The target is the excisionase from Rhizobium.

Target sequence: MTSHVLQFTELSYRDRKAVAPMPKLAEGDHLELRIHREGGQLQTLSLPASALAPVEALLDHLLRGERVAVLTEDQELSPTDVSTILGISRPLVVLRMDRGDLPFRYVGKHRRAKLKDVLALKAKLDARQKSLNALADDTEDLIVNHGL

Starting binder sequence: ESFSDLLRRKLRALKREARREGLPQASAEFSYGGRTYSAWYNARTDRYYFYGTDDIRFALAFELN

Predicted starting complex, target first:
């Protein structure tokens, strides 16, 4: 608990019950936000197509009472947060930081890494695993099909 | 099929894959509306993630319970 920087949000039961469920959006639908200002003004913002999926996902999860965290590419993460994202132990996260595999900075005594760097490392780890799986499959095929 | 239905279907399939294979996580890419997204599931924390792979500007993390 003490090492987490990532924060999750959820709606209270009362707030969730006061709002209708998120309508399901089809491909090609358009979304607008209406903002009712304190001064009585109404402001409307049309969302670009690229924003529809994230907004739908965010609202769908929140209105179902699920906990959601929104992360930007500059979001800083603790080694504990990185451990949960990468699926590796916290000591191994710290090792990769100290080796220079994962860029980080100190905030006081605490290590912090940016989401974009964590995702870049994840992509490298996923690609390596795919290559290892492909080699294992090739070896197994030789054994089965060629009498080795 | 809405984006939210597709995402939930992908995330549930990733959880089944991770549990079946004994993996600490599972991930997949998928397309919707001409854009490519990445989703993955962490079996240690029972947390789900997704982000757009064409431009990594943000991601969402979920706890589905």
């Amino acid at each position: 608990m003490t090492s987490h920087v990532l924060q999750f949000t959820e709606l209270s039961y009362r707030d969730r019950k006061a709002v209708a469920p998120m309508p399901k959006l089809a491909e090609g639908d358009h979304l607008e936000l209406r903002i009712h200002r304190e001064g009585g003004q109404l402001q409307t913002l049309s969302l670009p197509a690229s924003a529809l999926a994230p907004v739908e996902a965010l609202l769908d999860h929140l209105l179902r009472g699920e906990r959601v965290a929104v992360l930007t590419e500059d979001q800083e993460l603790s080694p504990t947060d990185v451990s949960t994202i990468l699926g590796i132990s916290r000591p191994l996260v710290v090792l990769r930081m100290d080796r220079g595999d994962l860029p980080f900075r100190y905030v006081g005594k605490h290590r912090r890494a940016k989401l974009k760097d964590v995702l870049a490392l994840k992509a490298k780890l996923d690609a390596r695993q795919k290559s290892l799986n492909a080699l294992a499959d090739d070896t197994e095929d030789l054994i089965v099909n060629h009498g080795l | 099929e809405s984006f939210s239905d597709l995402l939930r279907r992908k995330l549930r399939a990733l959880k089944r894959e991770a549990r079946r294979e004994g993996l600490p996580q599972a991930s997949a890419e998928f397309s919707y509306g001409g854009r490519t997204y990445s989703a993955w599931y962490n079996a240690r924390t029972d947390r789900y993630y997704f982000y757009g792979t064409d431009d990594i500007r943000f991601a969402l993390a979920f706890e589905l319970n």

Every structure here is modelled, and every verdict on binding is a prediction from those models, not a measurement.

Q: Is the P24R version predicted to bind better than the starting design, our first incumbent?

A: No, they are on par in the prediction. The binder's loop residue P24 only grazes target G87. Arginine extends to target I88 and S89 as well, but makes no firm contact. P24 stays.

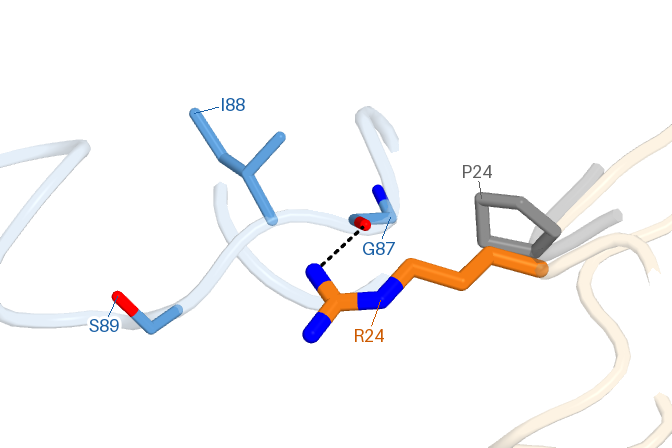
P24R beside target G87, I88 and S89, with the old side chain gray, the new one orange and target residues blue. These views use one predicted model apiece and draw its polar contacts as dashes; the text goes by what most predictions agree on, which may be fewer bonds.

Q: Would A59I be a step backward for this binder?

A: No, predicted binding stands still. Binder position 59, in strand 4, forms a backbone hydrogen bond with target L71. Isoleucine keeps it and adds packing against target L115 and L119, while binder F50 loses contact with target A57. Gain and loss may cancel, and A59 stays.

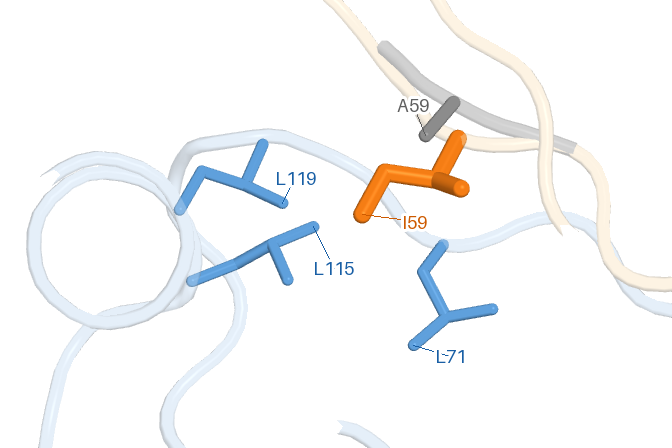
A59I with target L71, L115 and L119.

Q: Would the Y49Q variant be expected to bind better or worse than the incumbent?

A: Worse, by prediction. Binder Y49, in strand 3, rests against target I85. The variant cannot be placed reliably on the target, so its contacts are unknown, but a flexible, polar glutamine is probably a poor substitute for a ring against that hydrophobic side chain. Y49 stays.

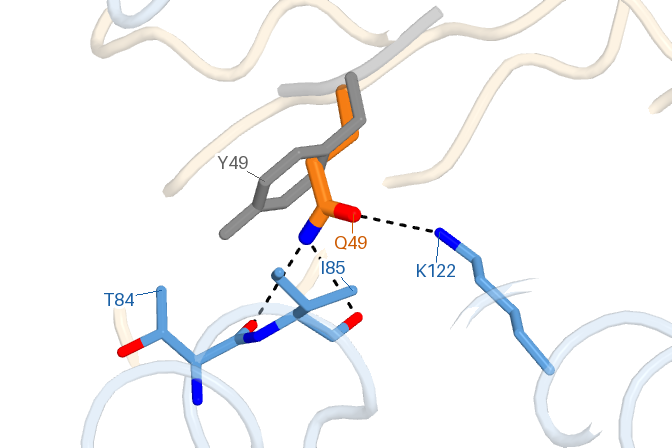
Y49Q with target T84, I85 and K122.

Q: Is the L60D version a better binder than the incumbent?

A: No, it is predicted to be a poorer one. Binder L60, in strand 4, sits against target A57, L58 and V70. No dependable complex emerges with aspartate, plausibly because its charge would have to shed water to enter a nonpolar patch. L60 stays.

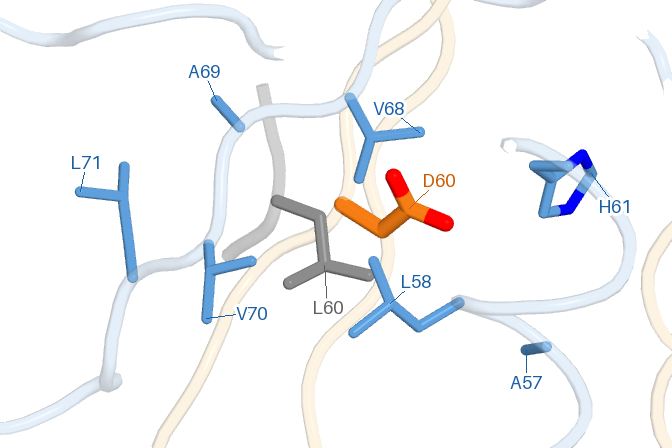
L60D among target residues including A57, L58, H61 and V70.

Q: Would E63D set this binder back?

A: No, modelled binding is about level. Binder E63, in strand 4, holds target R67 through a backbone hydrogen bond and a salt bridge. The shorter aspartate keeps both but gives up packing on target F8 and R67, apparently at little cost. E63 is retained.

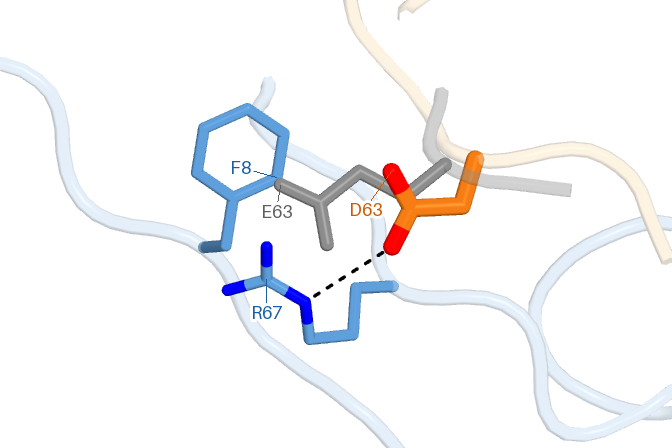
E63D with target F8 and R67.

Q: Would the F50P variant bind better or worse than the incumbent?

A: Far worse, the prediction says. Binder F50, in strand 3, lies against target A57, and the variant has no trustworthy placement. Proline removes the aromatic ring and lacks the backbone NH used in strand pairing, so it may damage the binder's sheet as well as the contact. F50 stays.

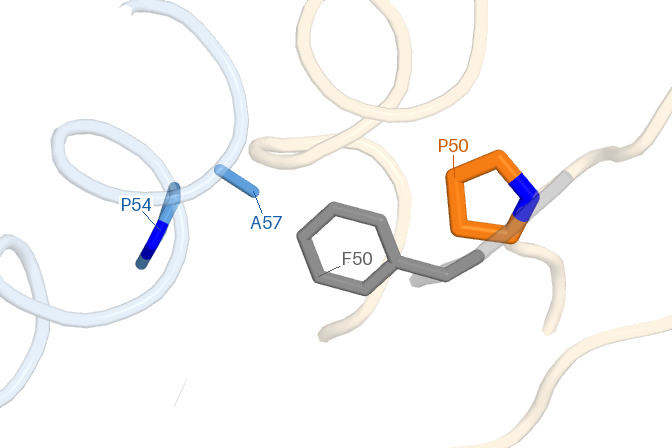
F50P laid onto the incumbent's pose, with target P54 and A57.

Q: Does R35H make a better binder than the incumbent?

A: No, the two are predicted to be comparable. Arginine and histidine at this binder position in strand 2 both lean on target S50, which suggests that the contact does not need arginine's charge. R35 stays.

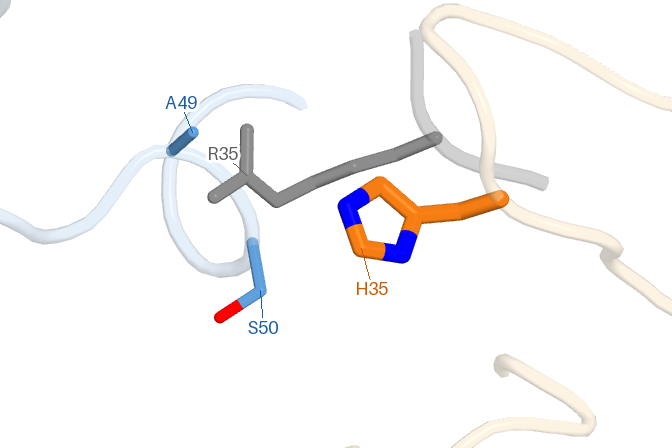
R35H with target A49 and S50.

Q: Would L64A be a step backward?

A: No, the computed result is more like standing still. Binder L64, in the tail after strand 4, only brushes target H61 and E66, and alanine has no consistent contact. Elsewhere, binder Y32 gains a hydrogen bond to target L25 and binder R8 loses one to target H61. The leucine seems to add little, but remains in place.

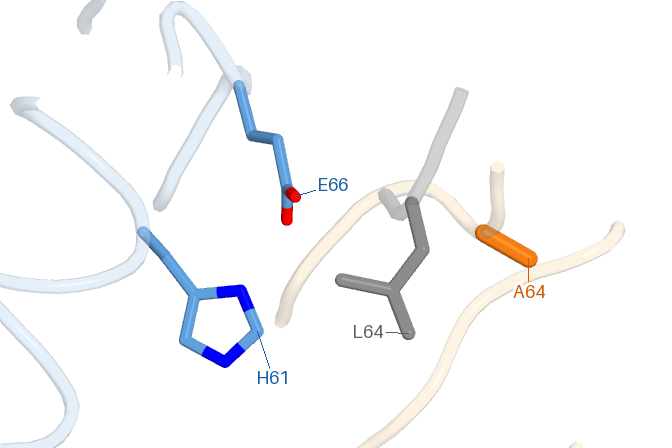
L64A with target H61 and E66.

Q: Would the N65R variant bind better or worse than the incumbent?

A: Neither; predicted binding is about the same. The binder's terminal N65 skims target E66. Arginine packs against that residue and hydrogen-bonds to the backbone of target G65, but contacts made by a presumably mobile chain end may be worth little. N65 stays.

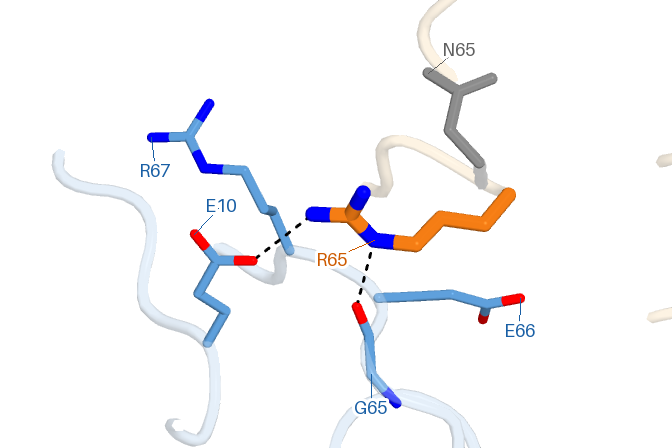
N65R with target E10, G65, E66 and R67.

Q: Is the S4A version a better binder than the incumbent?

A: Yes, it is predicted to be the better binder. Binder S4, in helix 1, packs against target E56 and D60 and hydrogen-bonds to E56 through both backbone and side chain. Alanine loses only the side-chain bond and adds nothing, so the contacts do not explain the gain. Its stronger preference for helices may steady this segment. S4A is carried forward.

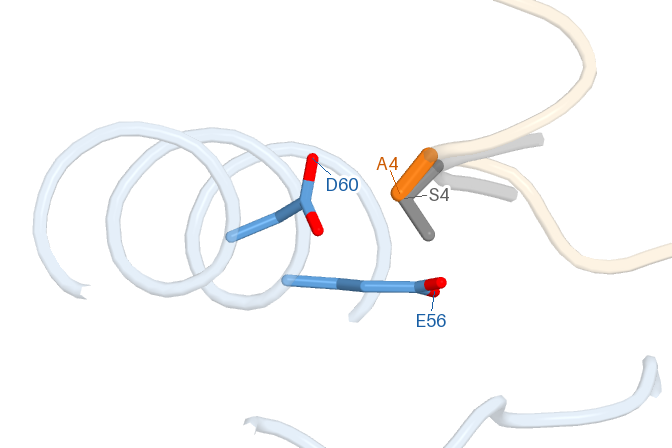
S4A with target E56 and D60.

Q: Would N65W be a step backward for the new incumbent?

A: Yes, predicted binding worsens. In this incumbent, binder N65 packs against target E66 and makes a backbone hydrogen bond to it. Tryptophan hardly reaches that residue, and binder L64 loses its packing on target H61. A bulky ring may sit badly on this polar edge. N65 stays.

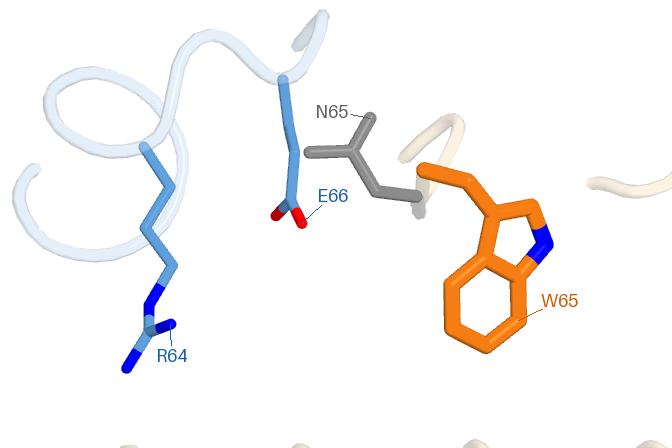
N65W with target R64 and E66.

Q: Would a variant combining L11E, A59L and E63Q bind better or worse than the incumbent?

A: Far better, according to the prediction. In binder helix 1, L11 has no stable target contact, whereas E11 hydrogen-bonds to target H61. In strand 4, binder L59 keeps alanine's backbone bond to target L71 and adds hydrophobic packing on target I85, L115 and L119. Binder Q63 keeps the backbone bond to target R67 but loses glutamate's salt bridge and packing there.

Elsewhere, binder S27 and Y49 gain hydrogen bonds to target K122 and T84, respectively, while binder S2 and R8 lose theirs to target E56 and H61. Leucine's reach to target I85, which A59I lacked, may matter, but this round isolates none of the substitutions. All three are carried forward.

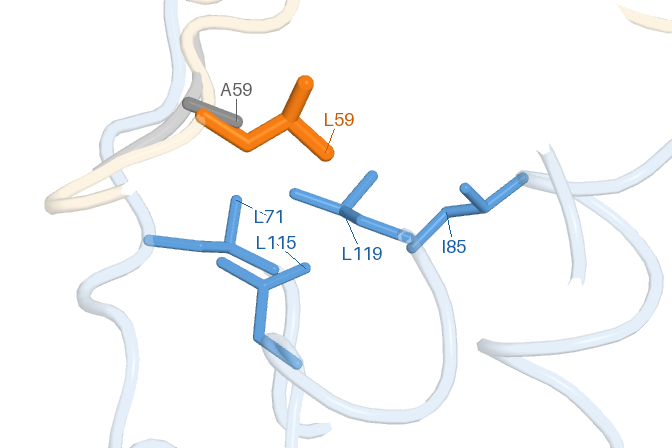
A59L with target L71, I85, L115 and L119.

Q: Is the N65Q version a better binder than this incumbent?

A: No, they are computed to be on par. At the binder's end, asparagine makes only glancing contact with target R64, G65 and E66, and glutamine does likewise with target G65 and R67. Either amide seems to serve, and N65 stays.

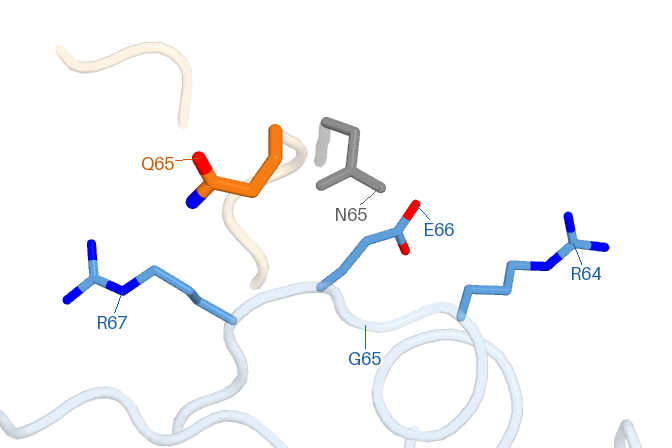
N65Q with target R64, G65, E66 and R67.

Q: Would L59F set this binder back?

A: Yes, predicted binding worsens sharply. Binder F59 keeps the backbone bond to target L71 and packs against target L71, L115 and L119, but loses target I85. The backbone bond between binder R57 and target E73 also goes, as does the one from binder F3 to target E56. The larger, rigid ring may fit the patch poorly and pry at the strand pairing. L59 stays.

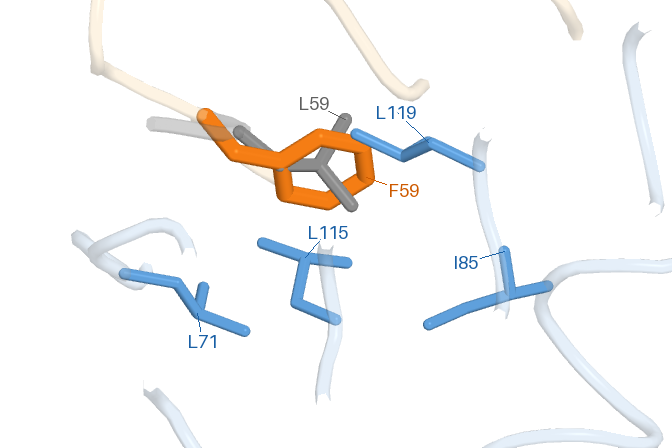
L59F with target L71, I85, L115 and L119.

Q: Would the R44N variant bind better or worse than the incumbent?

A: Neither; it is expected to bind about as well. The binder's loop residue R44 now only grazes target T84, and asparagine makes no lasting contact, so there is probably little to lose. R44 stays.

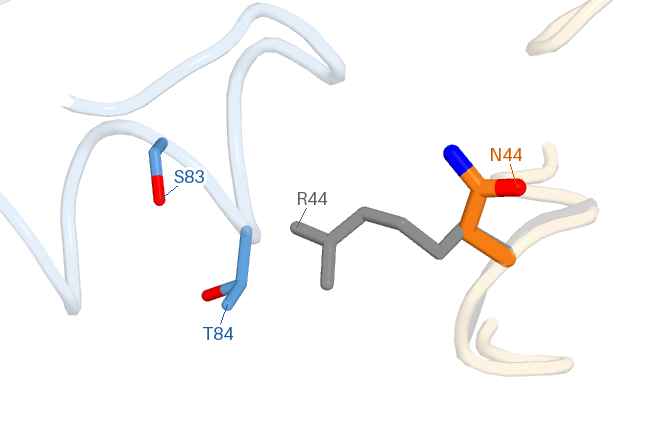
R44N with target S83 and T84.

Q: Does R47I make a better binder than the incumbent?

A: Yes, the prediction favors it. Both side chains at binder position 47, in strand 3, lie against target F8, and binder L7 gains contact with target A57. Isoleucine suits strands and gives the aromatic ring a wholly nonpolar partner, either of which could explain the gain. R47I is carried forward.

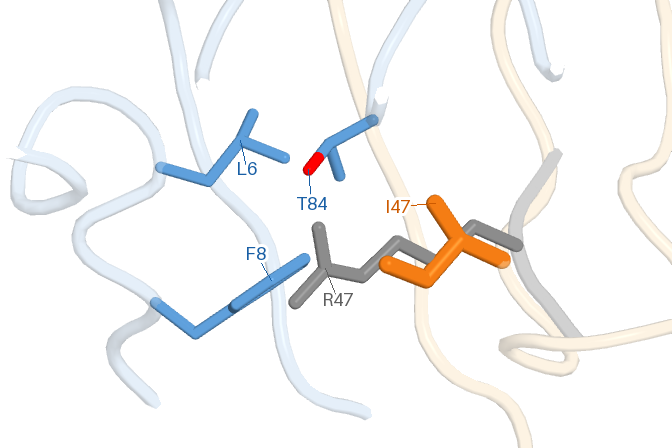
R47I with target L6, F8 and T84.

Q: Would F3R be a step backward for this binder?

A: Yes, modelled binding weakens. Binder F3, in helix 1, covers target A53 and A57 and makes a backbone hydrogen bond to target E56. Arginine packs against target L52, A53 and E56 and forms a salt bridge with the last, but loses A57 and the backbone bond. Binder A4 also loses its hold on target E56. The new charge pair apparently cannot make up for a less well seated helix. F3 stays.

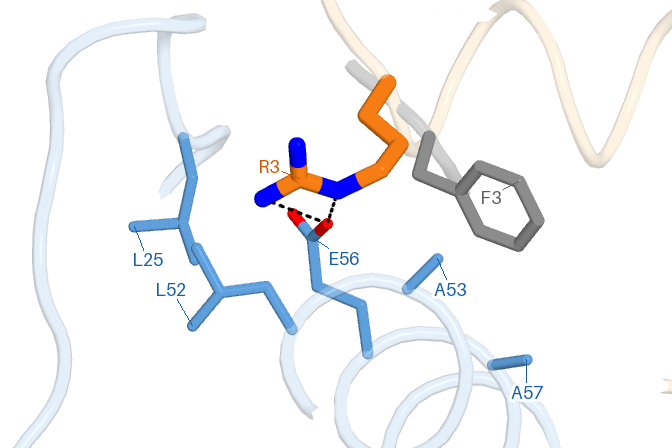
F3R with target L25, L52, A53, E56 and A57.

The best design overall carries S4A, L11E, R47I, A59L and E63Q. It is predicted to bind far better than the starting design, with a confidently modelled interface.

Final binder sequence: ESFADLLRRKERALKREARREGLPQASAEFSYGGRTYSAWYNARTDIYYFYGTDDIRFLLAFQLN

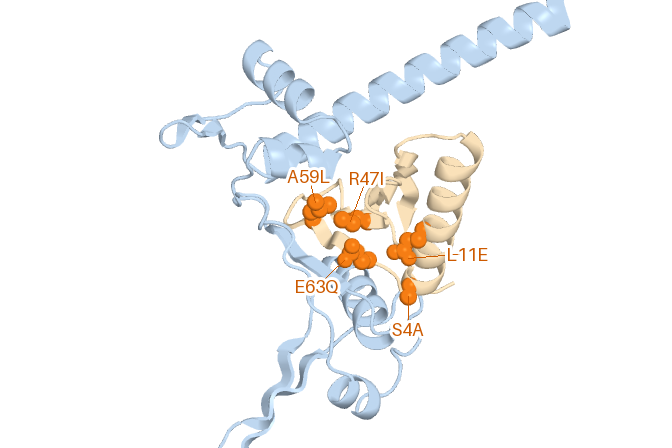
The final complex, with the target pale blue, the binder pale orange and side chains that differ from the start as orange spheres.

The predictions favor a binder whose strand 4 pairs with the target's strand, through backbone bonds from binder positions 59, 61 and 63 to target L71, A69 and R67. Around that pairing they favor nonpolar and aromatic side chains: binder L60 on target V70, I47 on target F8, Y49 on target I85 and F50 on target A57. At binder position 59, shape appears to count, since of the residues tried only leucine reaches target I85 along with L115 and L119. Its gain, however, comes jointly with binder E11 and Q63.

In binder helix 1, the favored arrangement is an aromatic F3 over target A53 and A57 and a small A4 beside target E56 and D60. Binder D5 and R8 supply salt bridges, the former to target K24 and the latter to target D60 and E66, though neither is tested by substitution. Binder positions 24, 35, 44 and 64 tolerate the changes tried, and position 65 accepts the polar ones.

The predictions argue against giving the binder proline at 50, phenylalanine at 59, glutamine at 49 or tryptophan at 65, and against putting charged residues in place of its hydrophobic F3 and L60.